Designing a minibinder against an Hpt domain-containing protein

The target is an Hpt domain-containing protein from Comamonadaceae.

Target sequence: MSTPQEQFRQFLESQRADYRHALPARLQQLQALWTAIDAGAAAPPLGELERLAHTLAGTAGTFGLREVGQAARALEALLAQAGEGGGPLTPGQRAEISRAVAALQDSPRD

Starting binder sequence: SEEKRRLYREFARYLSDPEIRRLAKKEFRAMKRFYDEVDDEEARRILGPLVEFMEGVVEEMEELEAQ

Structure prediction before any mutation:
Amino acid sequence: MSTPQEQFRQFLESQRADYRHALPARLQQLQALWTAIDAGAAAPPLGELERLAHTLAGTAGTFGLREVGQAARALEALLAQAGEGGGPLTPGQRAEISRAVAALQDSPRD
Amino acid sequence: SEEKRRLYREFARYLSDPEIRRLAKKEFRAMKRFYDEVDDEEARRILGPLVEFMEGVVEEMEELEAQ
């Protein structure tokens, strides 16, 4: 017989496992999007990358991935600042965003 | 479903401490606000089961408190 506390813990563990299982594909999607933007292709605007970062920042902590969430929030902030300019990304902005993407990709996932 | 409602009610009874209930409701409201705000189907898919669970538990808490 399991207690309600044990049932909630099992539910949360299941949700965390599903999130962790899906995370590599989401990070690959994020990397691919940044690579296209950085290459200067007619790729989706920075807003799409910002939206992905926003989602990770808003969900990762809930599922126990604090470092992923912090890295995503840092990336989101850089993208918001870059979007305010309205023009092409400067070399400095590209370097900052590239470092933030790399930091997110390297964040602990366990 | 009857099984889900029974689970929510059992968990609501487990969370009998008024301070814990207050914190649970506060956490639910914050999560619901993000869920309603986000314009991203994948984010909704990710959060949906937890939002549903917490909403069910909070509803049962409120029913128990109203007796």

Every verdict on binding here comes from scoring predicted structures, so neither the structures nor the outcomes are measured.

What happens if the binder takes L to Y at position 7, D to Y at position 40 and E to Q at position 42? L7, in its first helix, rests against the target's Q7. The loop residue D40 forms a salt bridge with target R51 and a hydrogen bond to T55, while E42, in the third helix, lies against target R26. The result is a large predicted loss, with no reliable placement on the target, so the starting design remains the reference, the design each trial builds on and must beat. Removing acidic groups beside two target arginines may be costly, though no single replacement can be blamed.

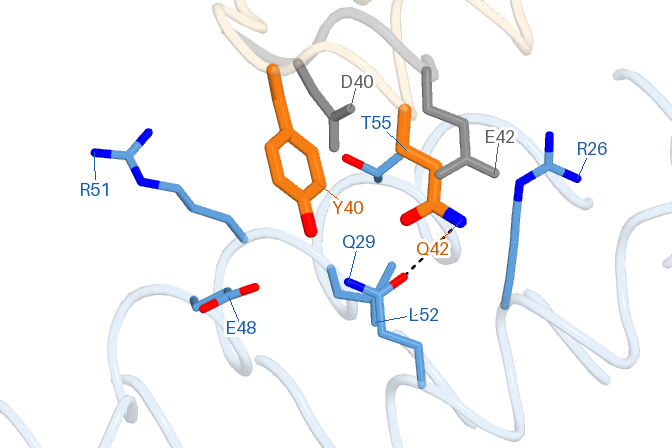
E to Q at position 42 and D to Y at position 40 near target R26, R51 and T55, with old side chains gray, new ones orange and target residues blue. Throughout, dashed lines are the polar contacts of just the one model drawn; the text goes by what most predictions agree on, which may be fewer bonds.

How about E to R at position 42 with F to W at position 53? E42 meets target R26, and F53, in the third helix, sits against the target's F8 and F11. This variant scores far below the reference, and its position is uncertain. Arginine could repel R26, and tryptophan could be too bulky for the aromatic patch.

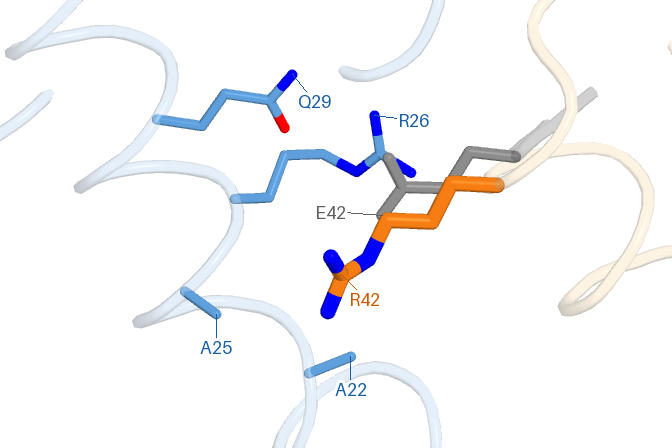
E to R at position 42, with target A22, R26 and Q29.

Can the binder use F to W at position 11, E to G at position 37, D to L at position 40 and A to Q at position 43? Its F11 touches target P4 and F8, E37 in the second helix hydrogen-bonds to target H54, D40 engages R51 and T55, and A43 in the third helix faces T55. The combination underperforms badly in silico and has no dependable binding mode. Two polar anchors are removed and two side chains grow, any of which might be responsible.

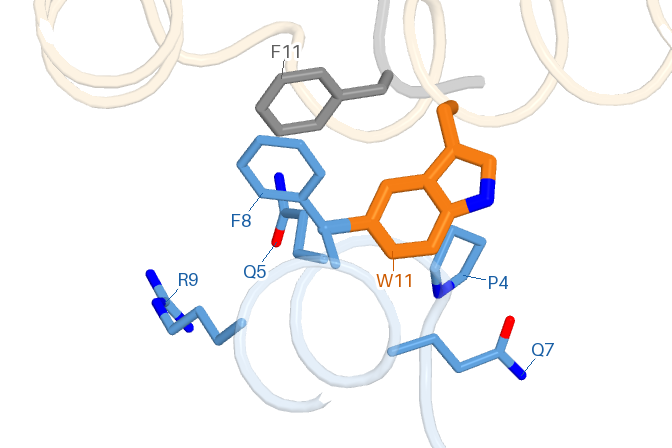
F to W at position 11, with target P4, Q5 and F8.

What follows from E to K at position 10, E to M at position 27, L to F at position 50 and V to I at position 57? E10 leans on target P4, L50 grazes the target's F11 and T62, and E27 and V57 have no lasting contact. The variant is far inferior by the score. The prediction cannot place it with confidence, and the light original contacts do little to explain why.

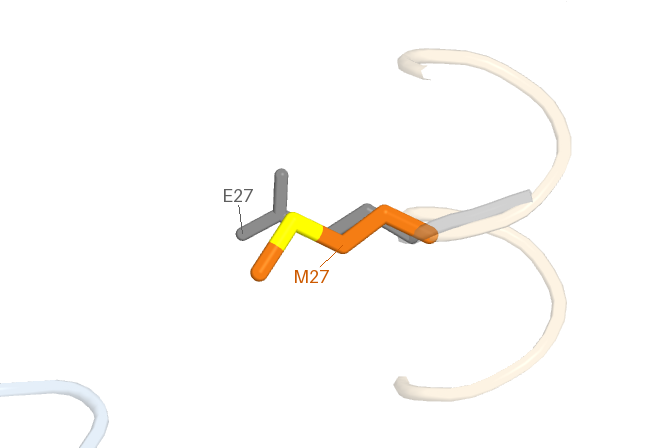
E to M at position 27, with the variant overlaid on the earlier design's pose and no target residue close enough to draw.

What about Y to N at position 14 and D to I at position 39? Y14, in the first helix, lies against target Q5 and hydrogen-bonds to it, while the loop residue D39 brushes target R51. This design is predicted to bind more weakly, and its placement is unclear. Asparagine offers less surface than tyrosine and isoleucine removes a charge near R51, so either could contribute.

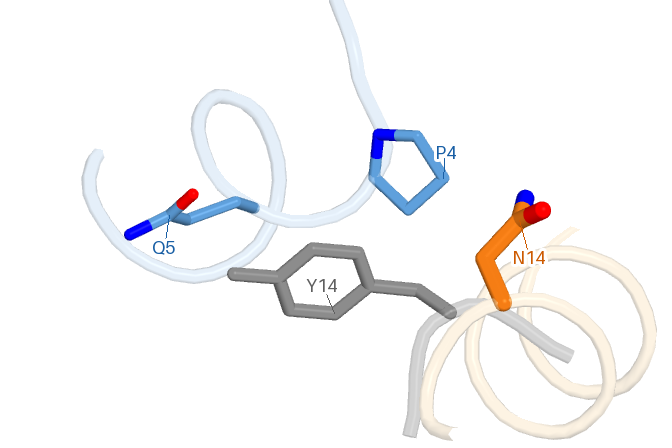
Y to N at position 14 near target P4 and Q5, with the variant overlaid on the earlier design's pose.

What do A to K at position 30 and A to G at position 43 do together? A30, in the second helix, makes no regular contact, whereas A43 touches target T55. They bring a predicted gain, and both are kept in the new reference. K30 stays off the target and G43 only skims T55, but the binder's V38 and D40 now rest against T55, and its L47 reaches T62. Losing a methyl group may let the neighboring loop settle closer, although the lysine's share cannot be separated.

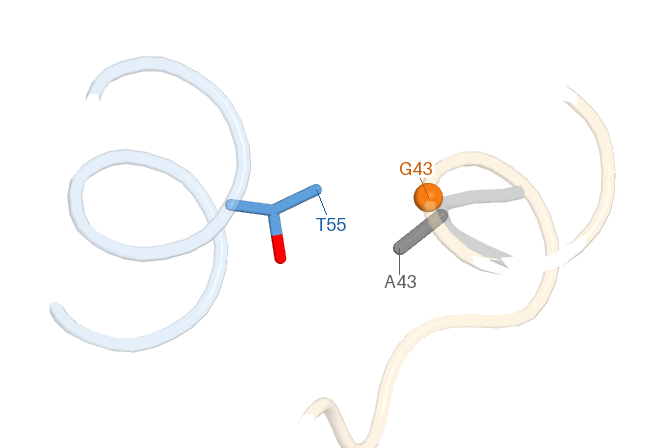
A to G at position 43, with target T55.

How does the binder respond to L to F at position 50, V to L at position 51 and G to R at position 56, all in the third helix? L50 now contacts target F63, while the other two have no consistent partner on the target. The variant falls far below the reference in score, without a trustworthy pose. Phenylalanine at position 50 has appeared in two large losses, which suggests crowding, but it is never tested alone.

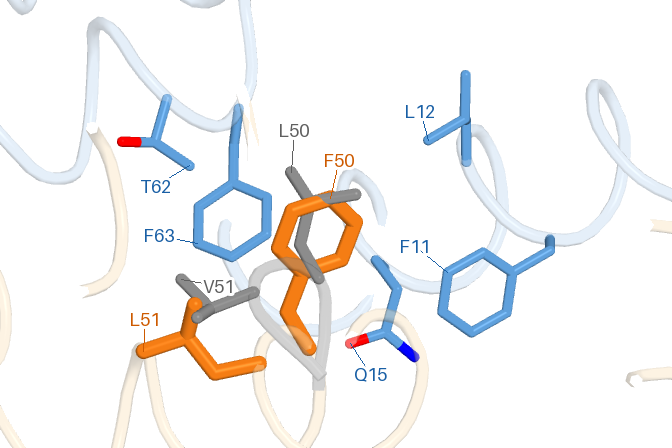
L to F at position 50 and V to L at position 51, with target F11, T62 and F63.

What does Y to L at position 14 do on its own? In the reference, Y14 lies against target Q5. The variant underperforms in silico, so tyrosine stays. L14 still reaches Q5, but the binder's V38 loses its contact with T55. That distant effect hints that the smaller side chain alters how the whole binder sits.

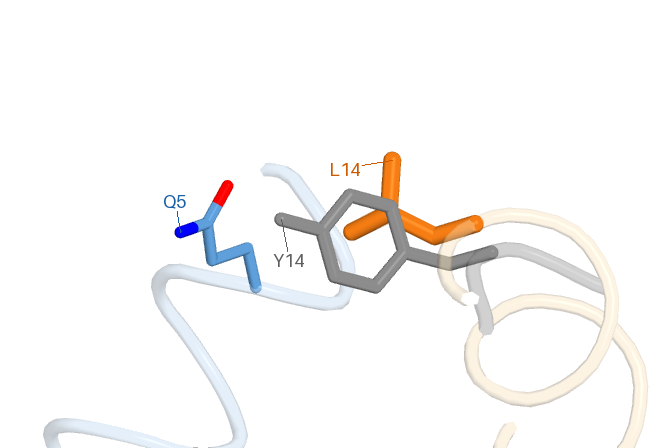
Y to L at position 14, with target Q5.

Where do F to Y at position 34, D to Y at position 40 and E to Q at position 42 lead? F34, in the second helix, covers target H54 and G58, D40 touches and hydrogen-bonds to T55, and E42 now forms a salt bridge with R26. A large predicted loss follows, with no settled arrangement of the two proteins. The last two replacements also featured in the first trial, which strengthens the suspicion that one or both acids matter. The added hydroxyl at position 34 may also fit poorly.

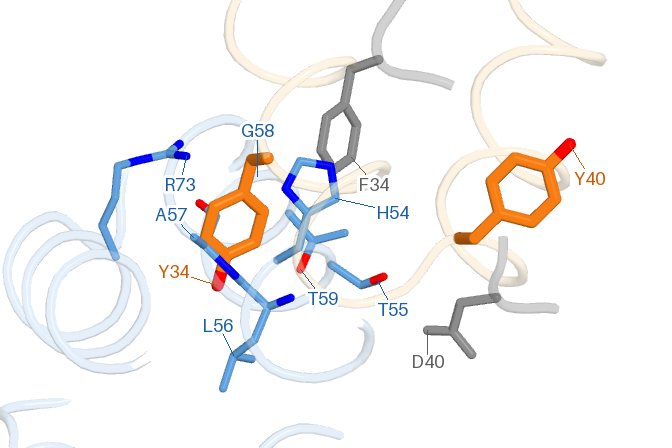
F to Y at position 34 and D to Y at position 40 near target H54, T55 and G58, with the variant overlaid on the earlier design's pose.

What comes of L to Y at position 47 alone? L47, in the third helix, nestles against target T59, T62 and F63. The variant is predicted to bind much more weakly, and it cannot be positioned reliably. Here the loss belongs to a single replacement. A site that accommodates a branched aliphatic side chain probably lacks room for a long, rigid ring with a polar tip.

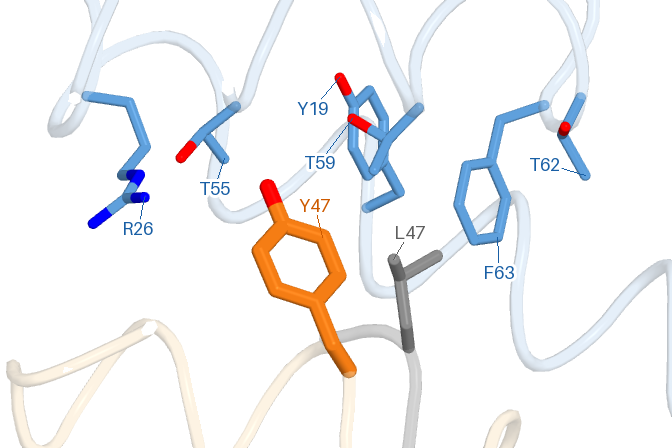
L to Y at position 47, with target T59, T62 and F63.

And if Y to L at position 14 is paired with D to G at position 39? Y14 contacts target Q5, while D39 now lies against target R51 and hydrogen-bonds to it through the backbone. The pair is inferior by the score. L14 touches P4 instead of Q5, and G39 has no persistent contact. Glycine may loosen the loop, but the leucine already causes a loss by itself, so the cost of the glycine is unclear.

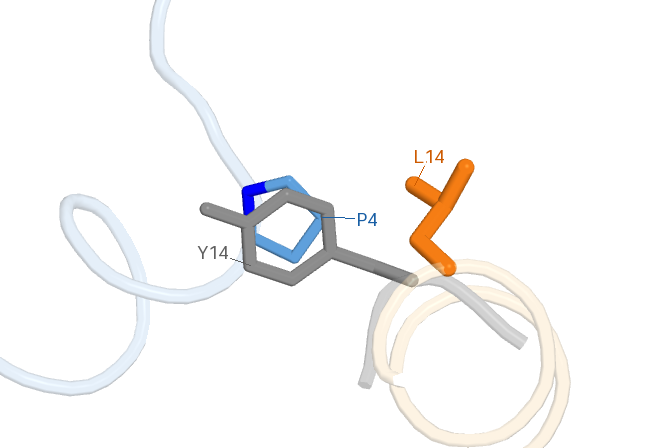
Y to L at position 14 near target P4, with the old binder overlaid on the new pose.

What results from F to L at position 11, Y to L at position 14, R to E at position 45 and M to I at position 61? The binder's F11 touches target P4, Q5 and F8, and Y14 touches Q5, while R45 and M61 in the third helix do not engage the target. This set outperforms the reference in silico, and all four replacements carry forward. L11 keeps P4 and F8 but gives up Q5, L14 keeps Q5, and E45 and I61 remain out of contact. Since L14 is unfavorable alone, its companions either outweigh it or change its setting. Perhaps the two leucines fit better as a pair.

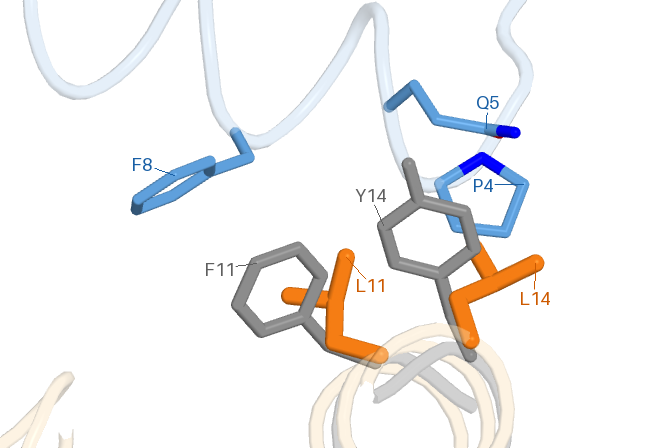
F to L at position 11 and Y to L at position 14, with target P4, Q5 and F8.

What is the effect of R to Q at position 13, E to N at position 19 and I to K at position 20? R13 lies in the first helix and the others in the second, and none is in regular contact with the target. The variant scores above the reference and takes its place. The new residues do not engage the target either, so contacts leave the gain unexplained. An effect on the binder's own fold is possible.

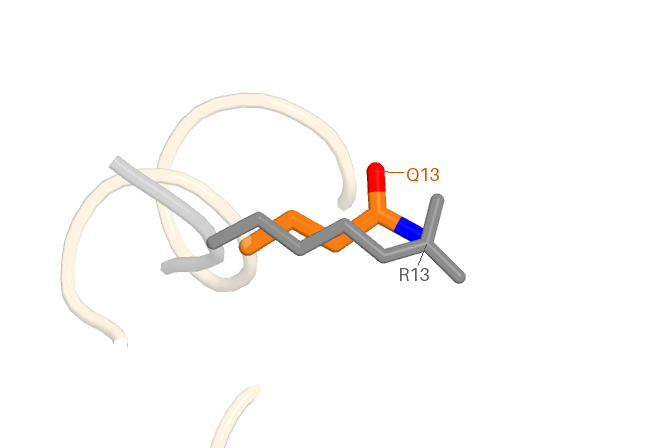
R to Q at position 13, with no target residue close enough to draw.

How do F to W at position 34 and E to M at position 42 fare? F34 sits over target H54 and G58, and E42 pairs with R26. The predicted loss is large, and no convincing pose emerges. Methionine cannot form the salt bridge, and tryptophan may be too large to lie close to the target helix at G58. Both ideas fit the earlier trials at these positions, though neither is isolated.

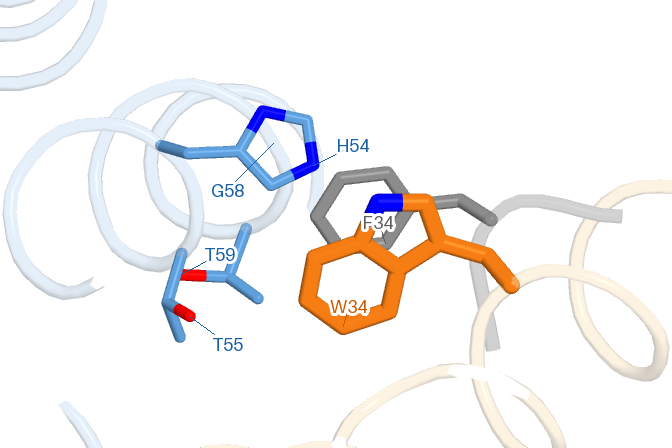
F to W at position 34, with target H54, T55 and G58.

What if the binder takes E to Y at position 10, V to E at position 38 and I to M at position 46? E10 touches target P4, the loop residue V38 is in faint contact with T55, and I46 in the third helix spans target Y19, R26 and F63. The design underperforms by a wide margin in silico. Y10 retains P4 and E38 gains a hydrogen bond and closer contact with T55, but M46 keeps only Y19. The binder's E37 and D40 also lose their hydrogen bonds to H54 and T55. E38 may compete with these neighboring acids, while methionine seems to fill its site less well than isoleucine.

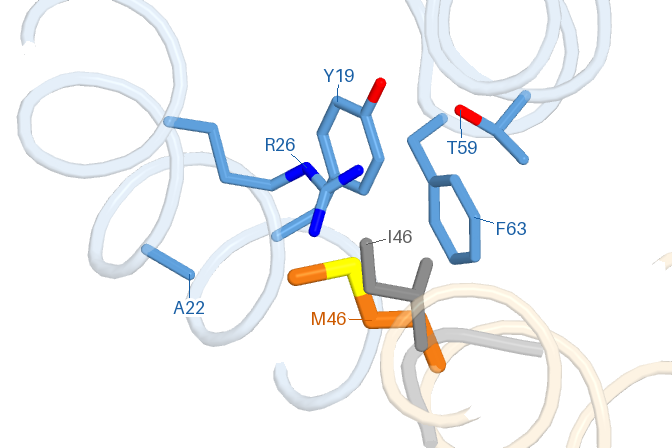
I to M at position 46, with target Y19, R26 and F63.

What does A to V at position 24 change? A24 sits in the second helix with no sustained target contact. The variant is predicted to bind more tightly and becomes the reference. V24 does not engage the target, yet the binder's L47 regains contact with T62. The benefit is probably indirect, perhaps through firmer packing among the binder's helices.

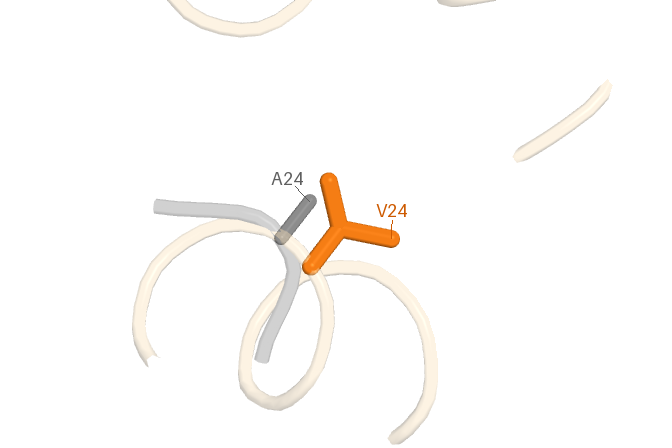
A to V at position 24, with no target residue close enough to draw.

This last design is the best overall, scoring far above the start with a confidently predicted interface. It carries L11, Q13, L14, N19, K20, V24, K30, G43, E45 and I61.

Final binder sequence: SEEKRRLYRELAQLLSDPNKRRLVKKEFRKMKRFYDEVDDEEGREILGPLVEFMEGVVEEIEELEAQ

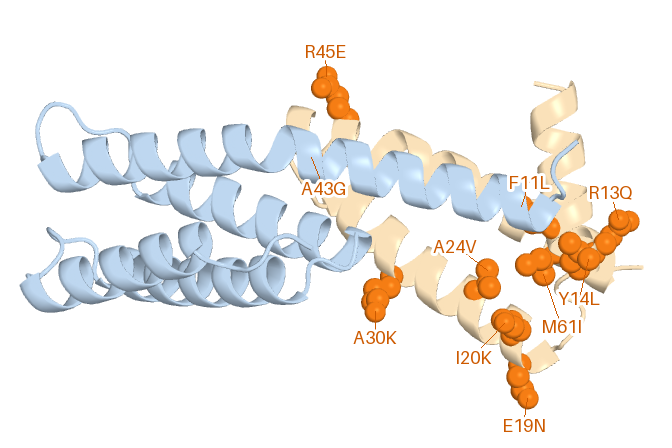
The final complex, with the target pale blue, the binder pale orange and side chains that differ from the start as orange spheres.

The predictions favor a binder that covers the target's nonpolar patches with modestly sized side chains. Binder I46, L47 and L50 gather around target F63, with I46 also reaching Y19 and L47 reaching T59 and T62. Binder F53 and M54 meet target F8, and F53 also meets target F11. The binder's L7, E10, L11 and L14 surround target P4, while its F34 lies over H54, T55 and G58. The favored polar anchors are acidic: E37 for target H54, D40 for T55 and E42 for R26. Binder V38 also rests on T55, and glycine appears to suit nearby position 43.

The clearest thing to avoid is tyrosine at position 47. With less certainty, since they come only in combinations, the predictions also disfavor removing those acids, larger rings at positions 11, 34 and 53, phenylalanine at 50, glutamate at 38 and methionine at 46. Leucine at 14 is favored only alongside other replacements, and positions without target contact can matter too, as valine at 24 shows.